Researcher: The target is a ParB/Sulfiredoxin domain-containing protein from Alphaproteobacteria.

Target sequence: MQTLKIKRYRVPVIGLQKHVDPLKGRLWGCDAITEAEIRTAVAARQFETEAWDSASANLQGPSGRDFHIRRVAHFVESGLPNDKHSIQLDLQRQPDGSEIGVMNGNHRIAAAIVRGDAHVEALLYVWDRVDISRLLPGAVET

Starting binder: DDRFRNAVRKIAYAAYDLLYKDDDEPDKDITVTVERTDETSANVTVSVGGKIVLRLEIKWNDKD

Modeller: Every structure and binding outcome here is a prediction from a modelled interface, not a measurement.

Researcher: The first candidate is R5Y/V32A. The binder's helical Arg5 touches target Trp127 and hydrogen-bonds to Gln92, while its strand residue Val32 pairs backbones with target Leu4.

Modeller: It is far less likely to bind, by the model. No reliable bound arrangement emerges, and either edit could be responsible.

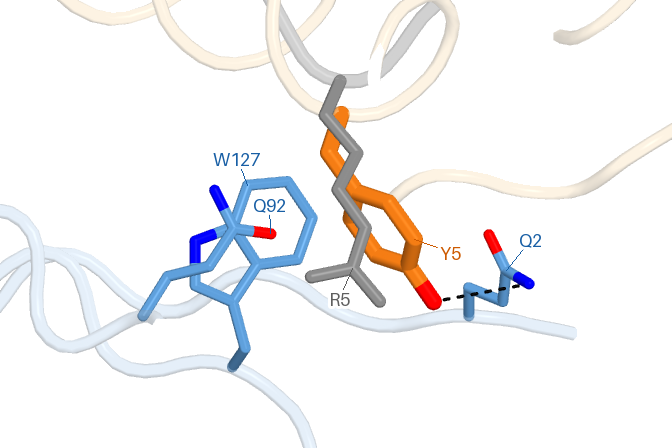
R5Y near target Gln2, Gln92 and Trp127, with the old side chain gray, the new orange and target residues blue. Each close-up shows one of several predicted models, with close polar atoms joined by dashes; a bond that most other predictions lack is treated as absent in the text.

Researcher: What about V34A? Binder Val34 makes a backbone hydrogen bond with target Gln2.

Modeller: This is expected to be a stronger binder and becomes the running best. The bond stays, and binder Arg5 gains one to target Gln2. A smaller side chain may let the strand settle more comfortably.

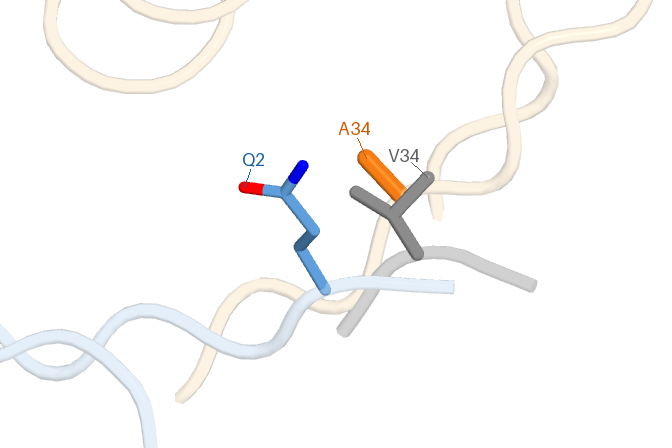
V34A beside target Gln2.

Researcher: Next is R9K/P26L. Binder Arg9 salt-bridges target Asp90 amid Leu4, Met103, Tyr125 and Trp127; the binder's loop residue Pro26 has no lasting contact.

Modeller: The model makes binding more likely, so both edits carry forward. Lys9 keeps arginine's contacts, and Leu26 reaches target Ile6 and Lys7. That added packing may help, though neither edit is tested alone.

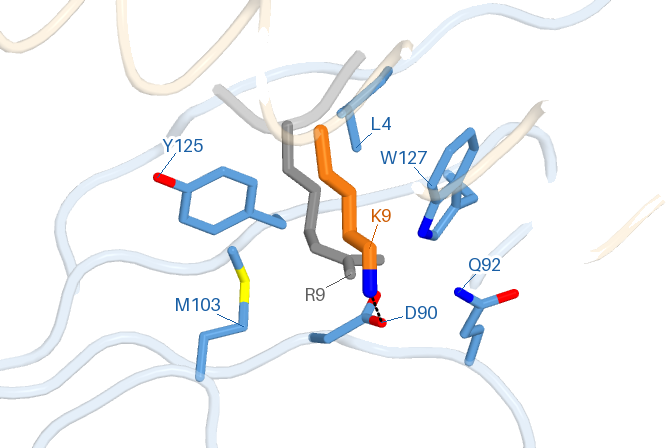
R9K among target Leu4, Asp90, Met103, Tyr125 and Trp127.

Researcher: And K28A, at a binder loop position with no steady partner?

Modeller: A weaker binder is expected. Ala28 also lacks a partner, and binder Asp29 gains a salt bridge to target Lys7, so the contacts don't explain the decline.

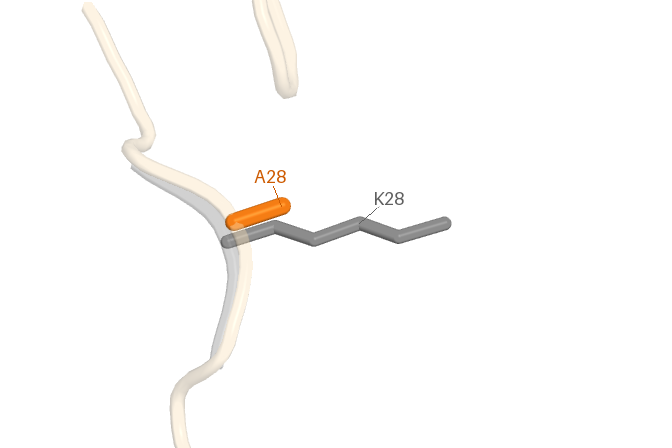
K28A, with no target residue close enough to draw.

Researcher: How does R5D/Y16F fare? Binder Arg5 hydrogen-bonds to target Gln2 and Gln92 and touches Trp127. Binder Tyr16 bonds to target Arg8 and touches Leu123.

Modeller: It is expected to be a much weaker binder. Asp5 keeps Gln92 and Trp127 but loses Gln2; Phe16 meets target Ile6 and Leu123 without the Arg8 bond. The charge reversal or the missing hydroxyl could be costly.

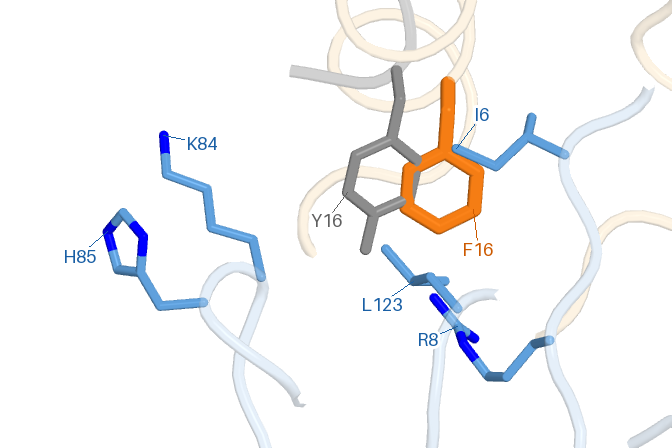
Y16F near target Ile6, Arg8 and Leu123.

Researcher: F4L/A14D edits the binder's helix, where Phe4 rests against target Gln2 and Ala14 has no regular contact.

Modeller: This candidate is more likely to bind, by the model, and is the new running best. Binder Leu4 still meets Gln2, and Asp14 has no partner. Binder Ala12 and Tyr13 gain target Tyr125 and Met103, respectively, while Arg5 loses its Gln2 bond. Perhaps the pair seats the helix better.

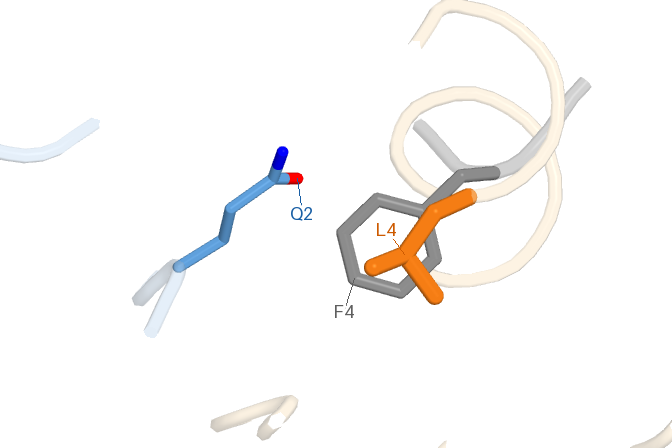
F4L beside target Gln2.

Researcher: What of Y13Q/D29Y? Binder Tyr13 lies against target Gln88, Met103 and Tyr125, and binder Asp29 sits near the target's similarly charged Glu141.

Modeller: Binding becomes far less likely in the model. Gln13 hydrogen-bonds to Gln88 and keeps the other partners, while Tyr29 grazes target Ile6. Losing the ring at 13 may outweigh any relief of repulsion, or Tyr29 may fit poorly.

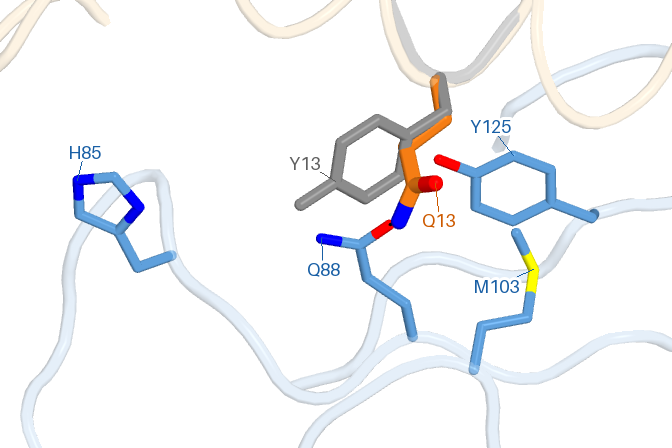
Y13Q near target Gln88, Met103 and Tyr125.

Researcher: Consider Y16R/I30F. Binder Tyr16 touches target Ile6, Lys84 and Leu123, bonding to Lys84's backbone. Binder Ile30 meets target Ile6 through both packing and a backbone bond.

Modeller: It is about as likely to bind, by the model, and the running best stands. Arg16 keeps Ile6 and Leu123, and Phe30 keeps both interactions. New hydrogen bonds from binder Asp23 and Thr31 to target Ser86 and Lys5 may offset losing Lys84.

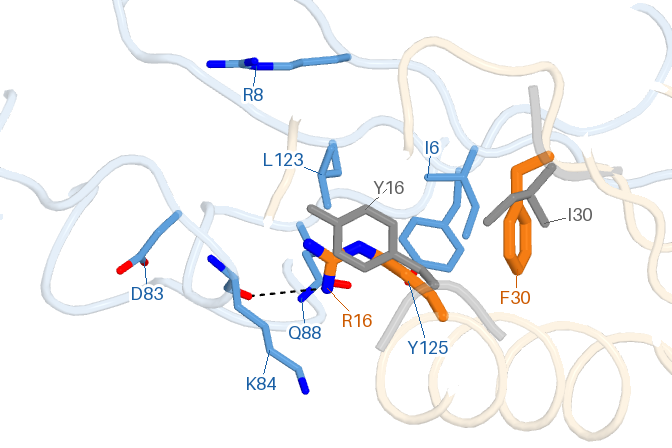
Y16R/I30F near target Ile6, Lys84 and Leu123.

Researcher: And L4M/I30V? Binder Leu4 touches target Gln2, and Ile30 pairs with target Ile6.

Modeller: This one is expected to be a weaker binder. Both positions keep their contacts, but binder Tyr16 stops packing against target Lys84, while binder Asp29 bridges to target Lys7. The cause is unclear.

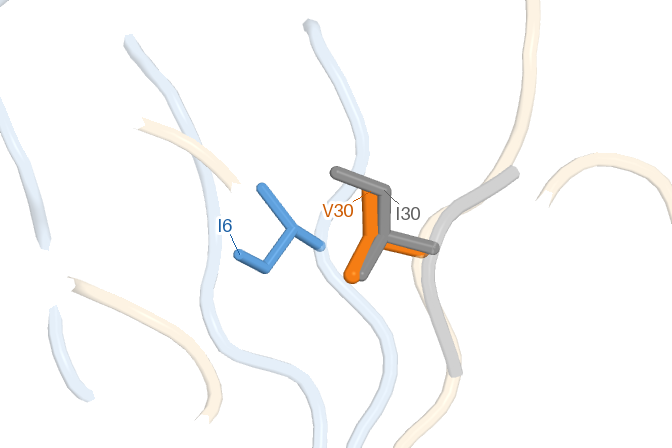
I30V beside target Ile6.

Researcher: What does T31I do, where the binder's strand leans on target Lys5?

Modeller: The modelled likelihood of binding is essentially unchanged, and Thr31 stays. Isoleucine also meets Lys5, suggesting the hydroxyl is dispensable.

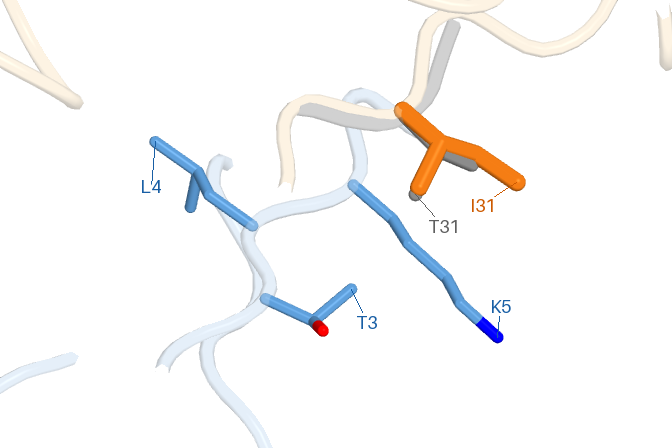
T31I near target Thr3, Leu4 and Lys5.

Researcher: Now K9A/I30V. Binder Lys9 salt-bridges target Asp90 and touches Met103 and Trp127; binder Ile30 pairs with target Ile6.

Modeller: A much weaker binder is expected. Ala9 only brushes its neighbours and loses the salt bridge, while Val30 keeps its contacts. I30V also appears in the milder L4M/I30V decline, which points toward the missing lysine without isolating it.

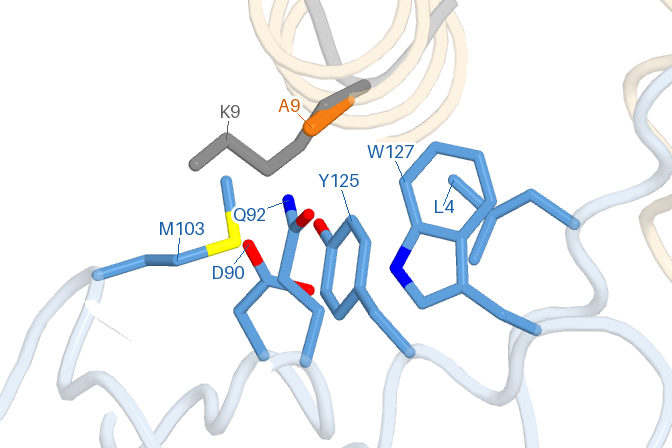
K9A near target Asp90, Met103 and Trp127.

Researcher: How about A34V/E35D? Binder Ala34 pairs backbones with target Gln2, and Glu35 skims target Met1.

Modeller: By the model, it is far less likely to bind. Both contacts persist, but binder Ala12 loses target Tyr125 and binder Tyr13 loses target Met103. Bulk at 34 may disturb the helix, consistent with V34A, though Asp35 could contribute.

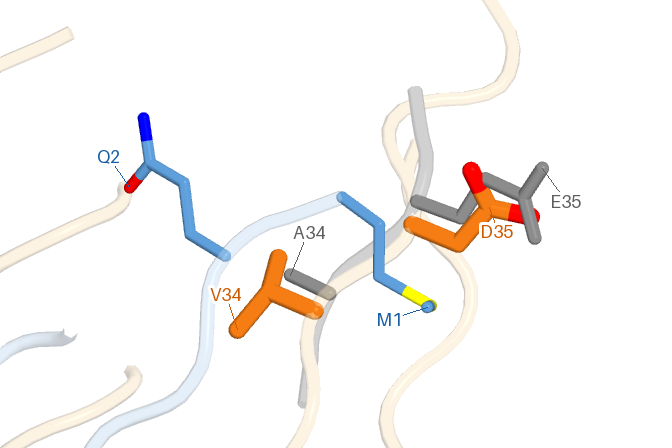
A34V/E35D beside target Met1 and Gln2.

Researcher: And A34T/E35S, starting from those same contacts with target Gln2 and Met1?

Modeller: It is expected to be a weaker binder than the running best. Thr34 holds the backbone bond, Ser35 has no stable contact, and the same two helix contacts disappear. Threonine branches like valine, so it may crowd this spot similarly.

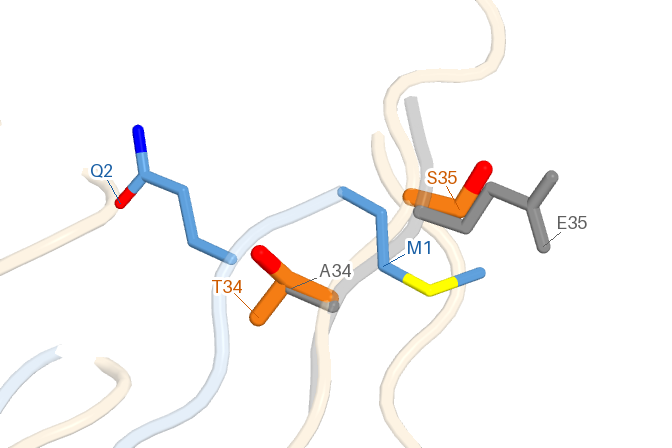
A34T/E35S beside target Met1 and Gln2.

Researcher: Next comes V8Y/K21S. Binder Val8 nestles against target Leu4 and Trp127, while binder Lys21 hardly reaches target Lys84.

Modeller: The model makes this far less likely to bind. Tyr8 keeps Trp127 but loses target Leu4, and Ser21 remains marginal. Binder Ala12 and Tyr13 lose some packing too, so the ring may be too large for valine's space.

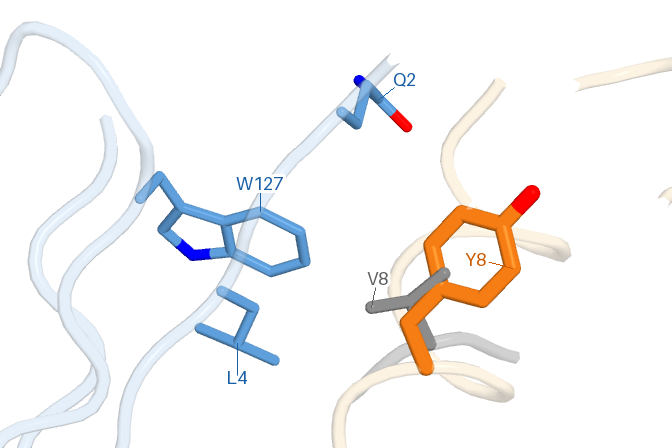
V8Y near target Gln2, Leu4 and Trp127.

Researcher: What about L4I/A12P? Binder Leu4 meets target Gln2, and Ala12 sits against target Ile6 and Tyr125.

Modeller: The expectation is a much weaker binder. Ile4 scarcely reaches Gln2, Pro12 keeps only Ile6, and binder Tyr13 and Tyr16 lose target Tyr125 and Leu123, respectively. Proline lacks the backbone hydrogen a helix uses and may distort it.

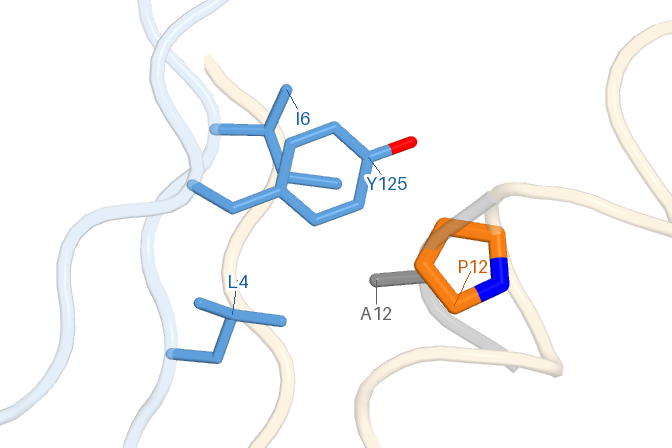
A12P near target Leu4, Ile6 and Tyr125.

Researcher: And R5F/V32I? Binder Arg5 touches target Gln2 and Trp127 and bonds to Gln92; binder Val32 pairs with target Leu4.

Modeller: Binding is much less likely, by the model. Phe5 keeps the packing but cannot bond to Gln92. Ile32 retains its backbone bond, while binder Tyr13 loses target Met103 and Tyr125. Lost polarity or added strand bulk could explain it.

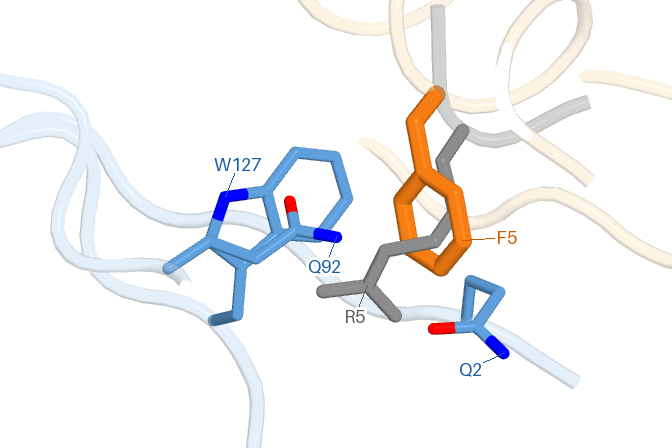
R5F near target Gln2, Gln92 and Trp127.

Researcher: Take Y16H/Y20W. Both binder tyrosines touch target Lys84, and Tyr16 also meets target Ile6 and Leu123.

Modeller: It is expected to bind about equally well, so neither edit is kept. His16 retains Ile6 and Leu123, and both new rings contact target His85, apparently an even trade for Lys84.

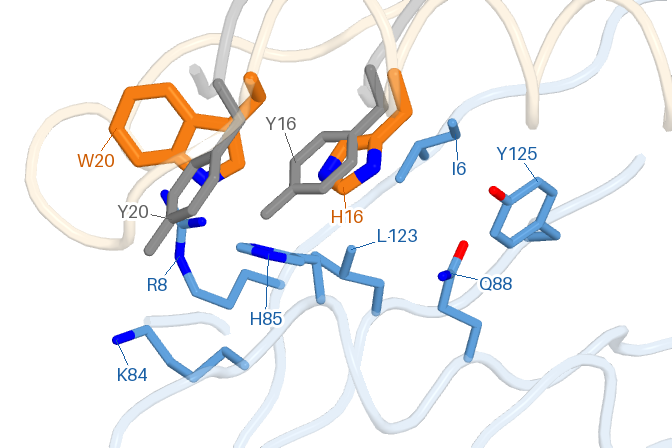
Y16H/Y20W near target Ile6, Lys84, His85 and Leu123.

Researcher: What happens with R5E/K9N? Binder Arg5 bonds to target Gln92, binder Lys9 bridges to target Asp90, and both touch target Trp127.

Modeller: That is expected to be a far weaker binder. Glu5 bonds to target Gln2 instead; Asn9 hydrogen-bonds to Asp90 but loses the salt bridge and Trp127. This region near an acidic residue probably prefers long, positive side chains.

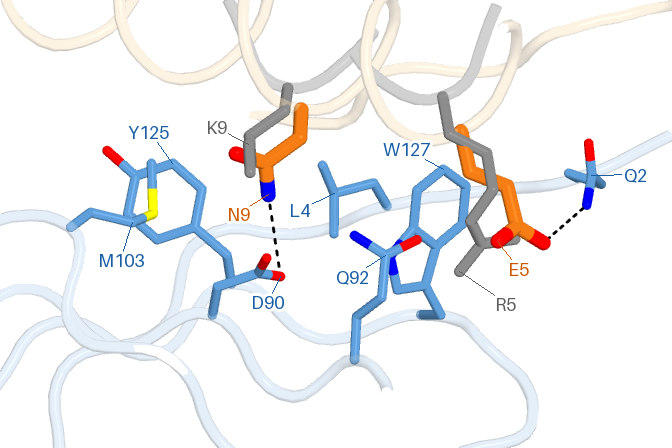
R5E/K9N near target Gln2, Asp90, Gln92 and Trp127.

Researcher: And D27N, at a binder loop residue without a consistent target contact?

Modeller: The model finds it about as likely to bind, and Asp27 stays. Asn27 has no partner either, so this charge seems to matter little.

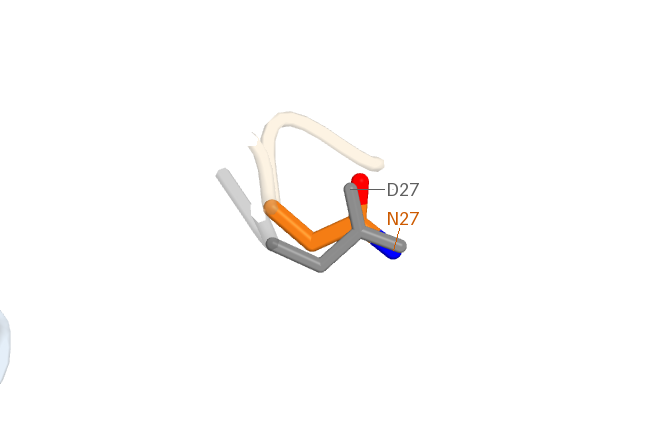
D27N, with no target residue near enough to show.

Researcher: Which design is best overall?

Modeller: The one carrying F4L/R9K/A14D/P26L/V34A. It is expected to be a much stronger binder than the start, with a confidently predicted interface.

Final binder: DDRLRNAVKKIAYDAYDLLYKDDDELDKDITVTAERTDETSANVTVSVGGKIVLRLEIKWNDKD

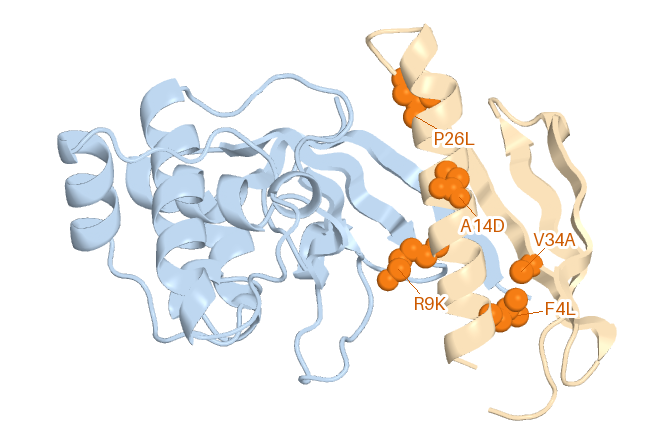
The final complex, with the target pale blue, the binder pale orange and side chains that differ from the start as orange spheres.

Researcher: What does this target want from a binder?

Modeller: The predictions favor a strand whose positions 30, 32 and 34 pair backbones with target Ile6, Leu4 and Gln2, with small alanine at 34. Beside it, the helix does best with long, positive side chains: Arg5 reaching target Gln92 and Trp127, and lysine or arginine at 9 bridging to target Asp90. Compact binder Val8 and Ala12 fit against target Leu4, Trp127, Ile6 and Tyr125, while binder Tyr13 covers target Gln88, Met103 and Tyr125. Binder positions 16, 20, 27 and 31 appear more tolerant.

The predictions argue against acidic or aromatic residues at binder position 5, a large ring at 8, short side chains at 9, proline at 12, losing the ring at 13 and branching at 34. Most of these warnings come from paired edits, so they remain inferences.